The starting design is a 64-residue helical minibinder that lies against ribonuclease H from Betaproteobacteria, mainly by way of its third helix and tail.

Target sequence: MQQKLIIYTDGACKGNPGIGGWGAILFYGEHKKELYGYASDTTNNRMELTAVIEALKALNRSCEIEIYTDSQYVKRGITEWIHGWLRKNWKDVKNPDLWQELLKQTKAHTISWHWVRGHNGDINNERADELANLAITEAGSSGS

Starting design: EKSNKELFKEILEIMPDILDLAGGEKEKVLKFNKEELAKIKKNPNKIKEVKREVMKLKFDKLVN

The binder's Met55, Phe59 and Leu62 gather around target Tyr28, on a strand, while its Asp20, Arg52 and Asp60 form salt bridges with target Arg61, Glu30 and Lys33, respectively. All structures and binding effects described here are computed, not measured. Mutations are always in the binder.

## Design 1

Binder Lys58 hydrogen-bonds to target Tyr28, and binder Leu62 rests against target Tyr28, Arg61 and Cys63. Binder Asp17 grazes the target, while Lys51 makes no steady contact. What follows from Asp17Asn, Lys51Val, Lys58Arg and Leu62His?

Result: The design comes out far behind in the prediction, with no reliable pose. Polar histidine may suit the leucine's site poorly, but the four mutations cannot be separated.

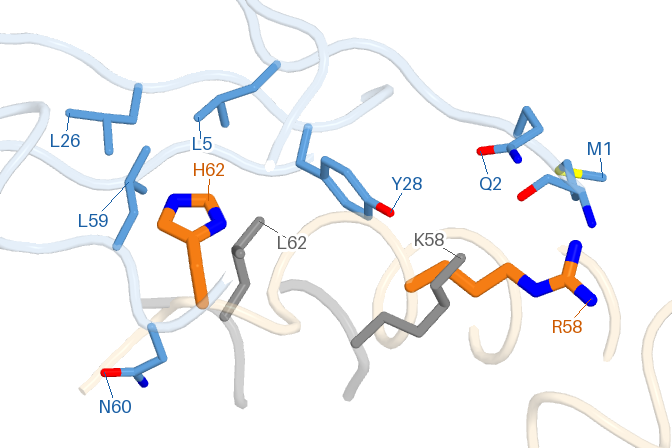
Leu62His and Lys58Arg overlaid on the earlier pose near target Tyr28 and Asn60, with old side chains gray, new ones orange and target residues blue. Throughout, dashed lines are the polar contacts of just the one model drawn; only those that persist from model to model count as bonds in the text.

## Design 2

Binder Met55 touches target Gln3, Tyr28 and His31, and binder Phe59 covers target residues 26–28 and 31–33. Binder Ile14 and Glu25 lack steady contacts. How do Ile14Leu, Glu25Asp, Met55Gln and Phe59Leu fare?

Result: They are predicted to boost binding, and this becomes the working design. The new Gln55 hydrogen-bonds to target Gln3, and the smaller Leu59 retains target Tyr28 and residues 31–33. Binder Asp17 replaces Lys58 in hydrogen-bonding to that tyrosine. The added polar pairing or a more compact fit may help.

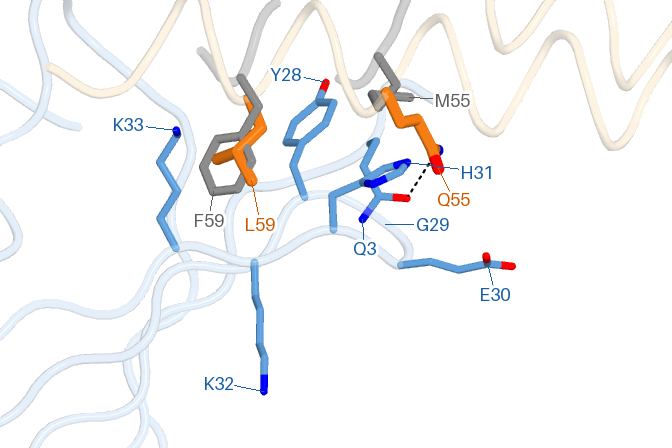
Phe59Leu and Met55Gln beside target Gln3, Tyr28 and His31.

## Design 3

Binder Lys58 now leans on target Tyr28, near the likewise positive target Arg61, while binder Glu36 has no steady partner. What do Glu36Gln and Lys58Tyr do?

Result: The modelled interaction gets stronger, and both mutations join the working design. The new Tyr58 lies against target Tyr28 and Arg61. Binder Leu14 also reaches that tyrosine, and binder Asp17 takes over the arginine salt bridge from Asp20. Replacing charge repulsion with aromatic packing is the likely benefit, though it is not tested alone.

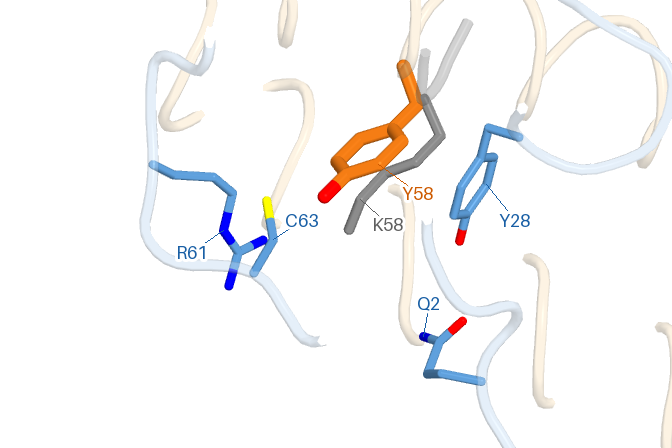
Lys58Tyr beside target Tyr28 and Arg61.

## Design 4

Binder Leu14 touches target Tyr28, binder Lys56 target His31, and binder Val63 target Lys33 and Leu35. Binder Asn64 hydrogen-bonds to target Ala58 and Asn60. What happens with Leu14Val, Lys56Thr, Val63Leu and Asn64Tyr?

Result: The set is expected to reduce affinity greatly. The new Thr56 hydrogen-bonds to target His31, but Val14 loses contact, Leu63 exchanges target Leu35 for Ala58, and Tyr64 trades its bond to target Asn60 for packing. These losses, with that of binder Asp17's salt bridge, probably outweigh the gains.

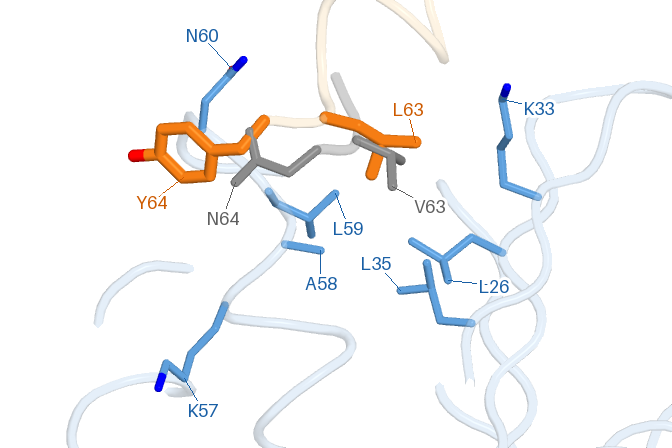
Val63Leu and Asn64Tyr near target Lys33, Ala58 and Asn60.

## Design 5

Binder Leu59 sits on target Tyr28 and residues 31–33, and binder Lys56 on target His31. Binder Lys2 and Glu10 skim target Met1. How do Lys2Val, Glu10Val, Lys56His and Leu59Arg compare?

Result: They are predicted to be severely damaging, and no dependable pose emerges. Arginine plausibly disrupts a packed site by bringing positive charge near target Lys33.

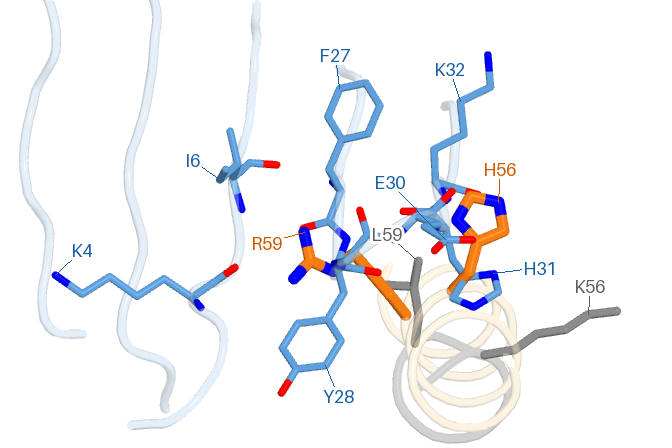
Leu59Arg and Lys56His overlaid on the earlier pose near target Tyr28 and His31.

## Design 6

Binder Glu13 brushes target Gln2, and binder Gln55 rests on target Tyr28. What is the effect of Glu13Ala and Gln55His?

Result: The modelled interaction gets weaker. The alanine reaches target Met1 and the histidine adds target Gln3, but binder Leu14 loses its packing and Asp17 its salt bridge. A shifted first helix may be the cost.

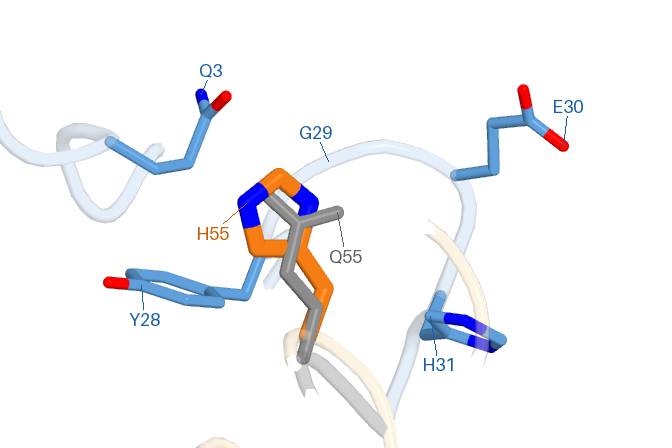
Gln55His beside target Gln3 and Tyr28.

## Design 7

Binder Leu59 lies across the target's strands, and binder Lys61 has a backbone hydrogen bond with target Asn60. What comes of Leu59Trp and Lys61Ser?

Result: The pair is predicted to diminish binding sharply. Serine keeps the backbone bond and tryptophan adds target Leu5 and Leu26, yet binder Leu14 and Arg52 lose their contacts. The bulky ring may push other parts of the binder away.

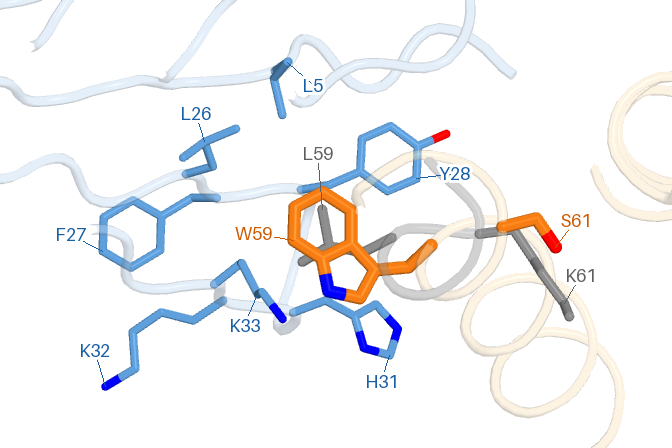
Leu59Trp and Lys61Ser with target Leu5, Leu26 and Tyr28.

## Design 8

Binder Leu21 contacts target Asn60 and Arg61, while binder Glu10 hardly reaches target Met1. Do Glu10Asp and Leu21Met change anything?

Result: They are predicted to be tolerated, without gain, so the working design stays. The aspartate hydrogen-bonds to target Met1's backbone, while the methionine keeps only target Arg61. Small gains and losses may cancel.

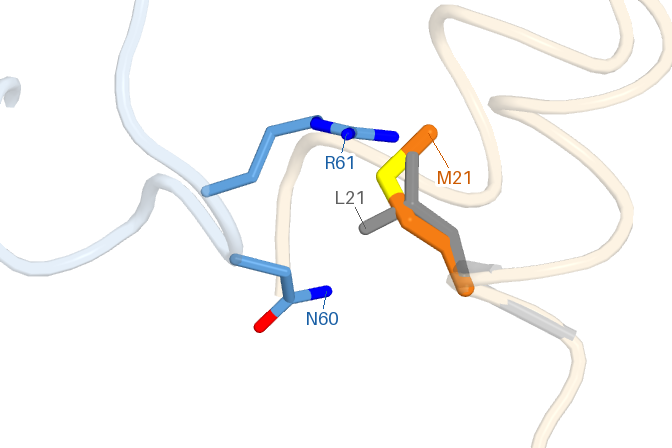
Leu21Met beside target Asn60 and Arg61.

## Design 9

Binder Gln55 and Lys56 meet target Tyr28 and His31, respectively, and binder Glu6 and Glu13 graze the target's first residues. Where do Glu6Asp, Glu13Ile, Gln55Met and Lys56His lead?

Result: This design comes out behind in the prediction. Binder positions 6 and 13 lose their faint contacts, while 55 and 56 keep their partners and the methionine adds target Gln3. The contacts offer no clear explanation.

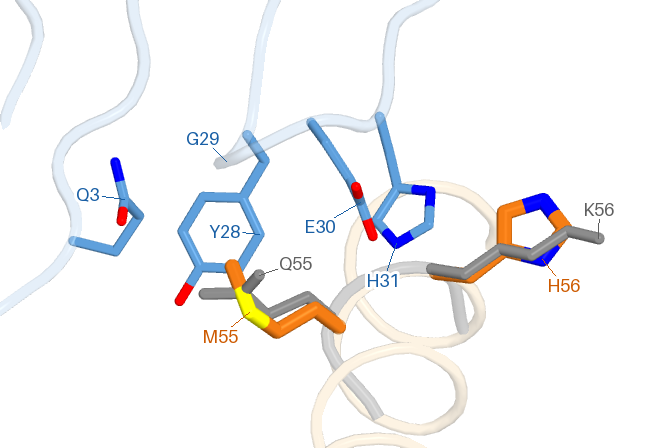
Gln55Met and Lys56His near target Gln3, Tyr28 and His31.

## Design 10

Binder Asn64 hydrogen-bonds to target Ala58 and Asn60, whereas binder Glu10 only skims target Met1. What about Glu10Tyr and Asn64Asp?

Result: They are expected to reduce affinity. The tyrosine finds no steady partner and the aspartate loses both bonds, which suggests a loosened tail. Binder Leu14's packing and Asp17's salt bridge also disappear.

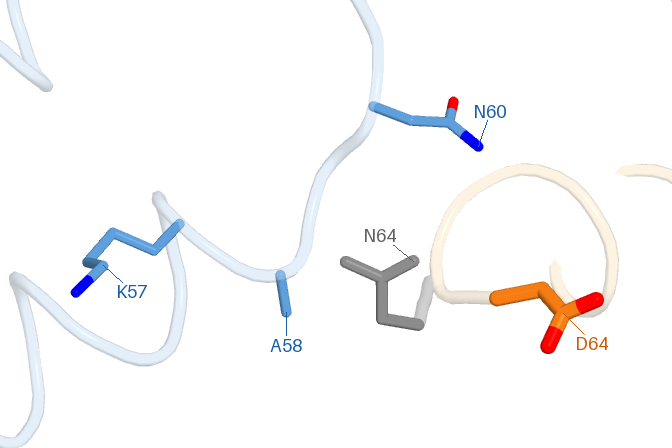
Asn64Asp beside target Ala58 and Asn60.

## Design 11

Binder Leu21 and Lys61 meet the target loop at Asn60, and binder Gln55 and Leu59 share target Tyr28. How do Leu21Phe, Gln55Glu, Leu59Met and Lys61Arg perform?

Result: The modelled interaction gets much weaker. All four positions keep their partners and the methionine gains more, although binder Val63 leaves target Leu35. These contacts do not account for so large a drop.

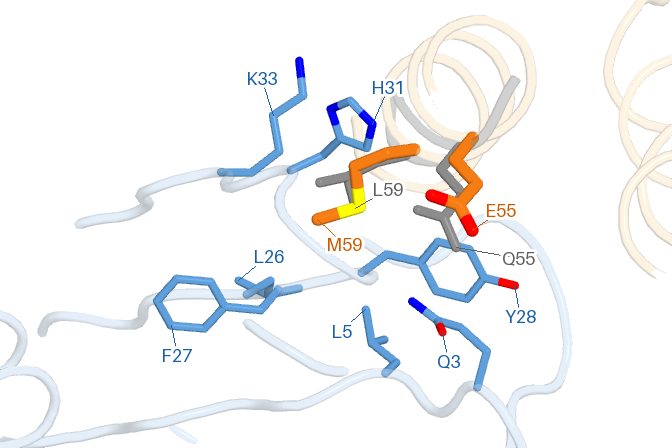
Leu59Met and Gln55Glu near target Leu26, Tyr28 and His31.

## Design 12

Binder Asp60 forms a salt bridge with target Lys33, and binder Glu13 lightly touches target Gln2. What do Glu13Ser and Asp60Gln bring?

Result: They are predicted to diminish binding. Neutral glutamine loses the bridge, and serine remains marginal. Binder Leu14 and Asp17 also leave target Tyr28 and Arg61, so the cause may lie in the first helix.

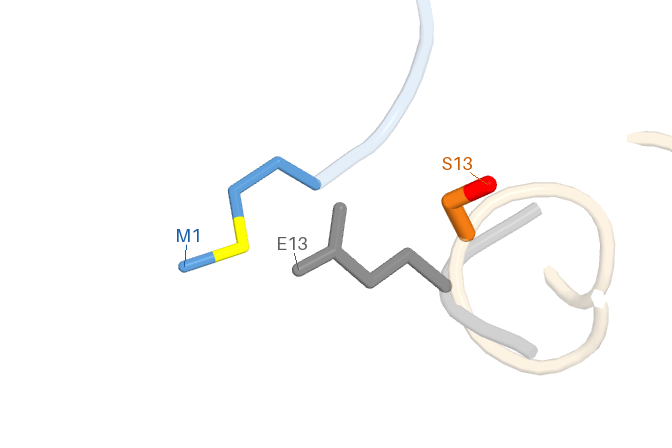
Glu13Ser near target Met1, with the old binder overlaid on the new pose.

## Design 13

Binder Leu14 and Tyr58 both contact target Tyr28, binder Asp60 pairs with target Lys33, and binder Gly24 has no steady contact. How do Leu14Ile, Gly24Lys, Tyr58Phe and Asp60Lys turn out?

Result: The design comes out about level in the prediction and is not kept. Phenylalanine preserves packing with target Tyr28 and Arg61, isoleucine scarcely makes contact, and neither lysine finds a partner. The hydroxyl of binder Tyr58 and the salt bridge of Asp60 both appear dispensable here.

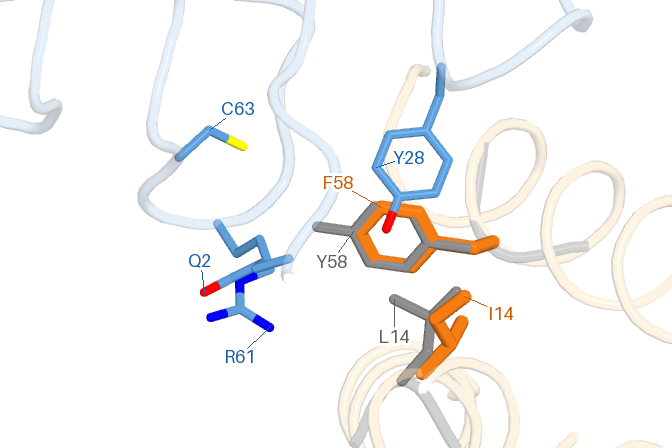
Tyr58Phe and Leu14Ile beside target Tyr28 and Arg61.

## Design 14

Binder Arg52 lies against target Glu30 and has a backbone bond with target His31, while binder Val63 touches target Lys33 and Leu35. What follows from Arg52Ser and Val63Leu?

Result: The pair is predicted to be damaging. Serine bonds to target His31 but gives up Glu30, and leucine again swaps target Leu35 for Ala58. Either change could unsettle the fit, as binder Leu14 and Asp17 also lose their previous partners.

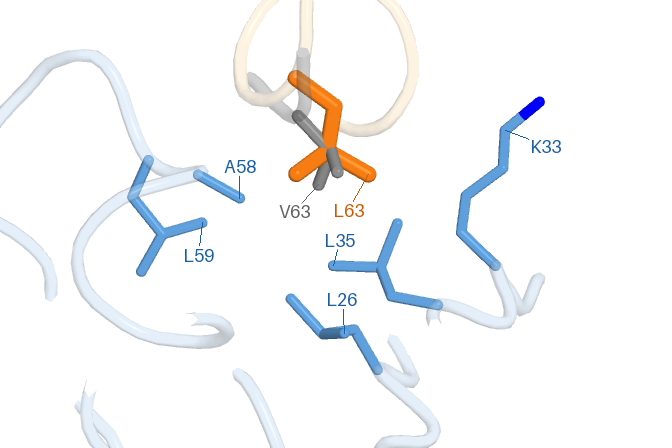
Val63Leu among target Lys33, Leu35 and Ala58.

## Design 15

Binder Leu62 nestles among target Leu5, Leu59, Arg61 and Cys63. The binder's own Leu59 covers the strands, and its Leu21 and Lys61 meet target Asn60. What happens with Leu21Val, Leu59Thr, Lys61Ala and Leu62Val?

Result: The design falls far behind in the prediction, and its placement is uncertain. Shortening three interface leucines at once probably removes too much nonpolar packing.

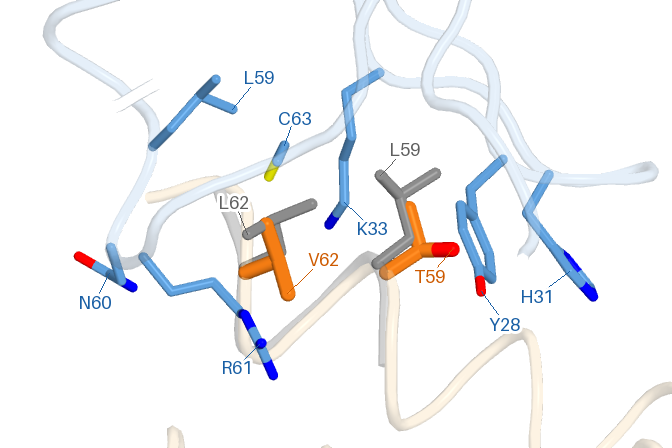
Leu62Val and Leu59Thr overlaid on the earlier pose near target Tyr28, Arg61 and Cys63.

## Design 16

Binder Glu13 just reaches target Gln2, and binder Lys26 has no lasting contact. Do Glu13Ser and Lys26Glu matter?

Result: They are expected to reduce affinity. Neither new residue makes a substantial contact, but binder Tyr58 loses target Arg61 and binder Val63 loses target Leu35. The effect seems indirect, and its cause is unclear.

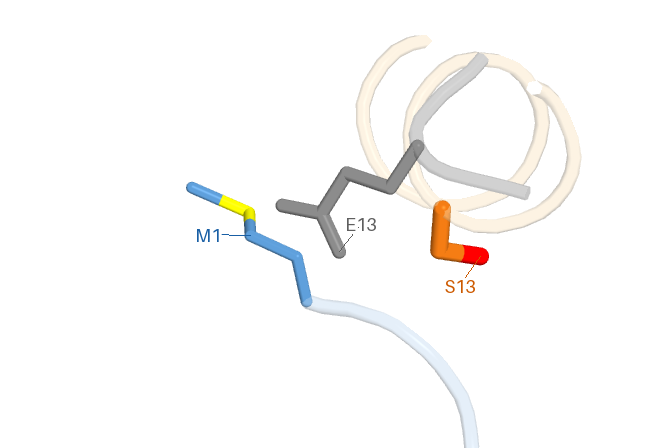
Glu13Ser and target Met1, with the old binder superimposed on the new pose.

## Design 17

Binder Leu14, Asp17 and Arg52 engage target Tyr28, Arg61 and Glu30, respectively, and binder Leu62 fills the site by target Leu5. How do Leu14Asn, Asp17Ile, Arg52Gln and Leu62Asp fare?

Result: They are predicted to diminish binding greatly, leaving no trustworthy pose. Placing a charge in a largely nonpolar site while removing a salt bridge is a plausible cause.

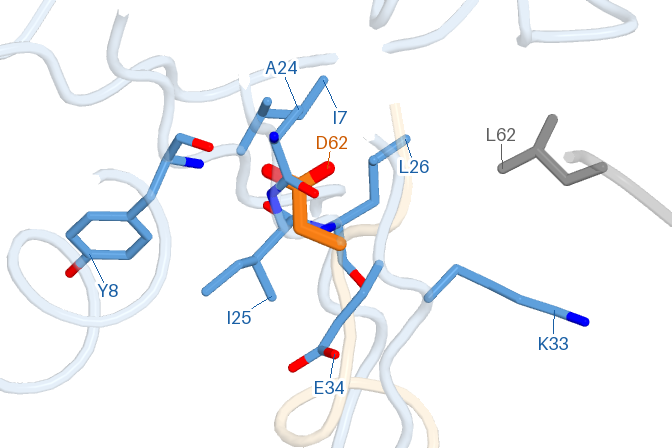
Leu62Asp overlaid on the earlier pose, with target Leu26 and Lys33.

## What the target wants

The best overall is Design 3, far ahead of the start in the prediction. It carries Ile14Leu, Glu25Asp, Glu36Gln, Met55Gln, Lys58Tyr and Phe59Leu.

Final design: EKSNKELFKEILELMPDILDLAGGDKEKVLKFNKEQLAKIKKNPNKIKEVKREVQKLYLDKLVN

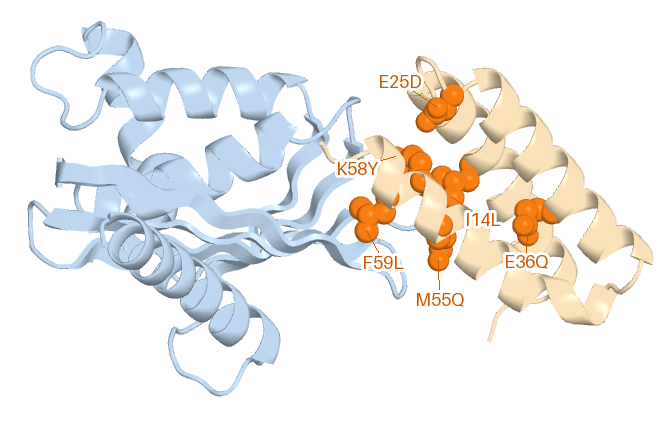
The final complex, with the target pale blue, the binder pale orange and the mutated side chains as orange spheres.

The predictions favor a binder that surrounds target Tyr28 and complements target Arg61. On the binder, that means an aromatic ring at 58, leucines at 59 and 62, and glutamine at 55, supported by a nonpolar residue at 14 and aspartate at 17. Binder Arg52, Val63 and Asn64 hold the edges, while Asp60 seems more negotiable.

Because mutations always come in groups, these preferences are inferences. The predictions disfavor designs that put polar or shorter residues at binder position 62, replace its Leu59 with arginine, threonine, methionine or tryptophan, or enlarge the tail residues. Every design replacing binder Glu13 also falls behind, despite that residue's faint contact. Preserving the fit across both contacting helices appears to count for more than adding contacts at one position.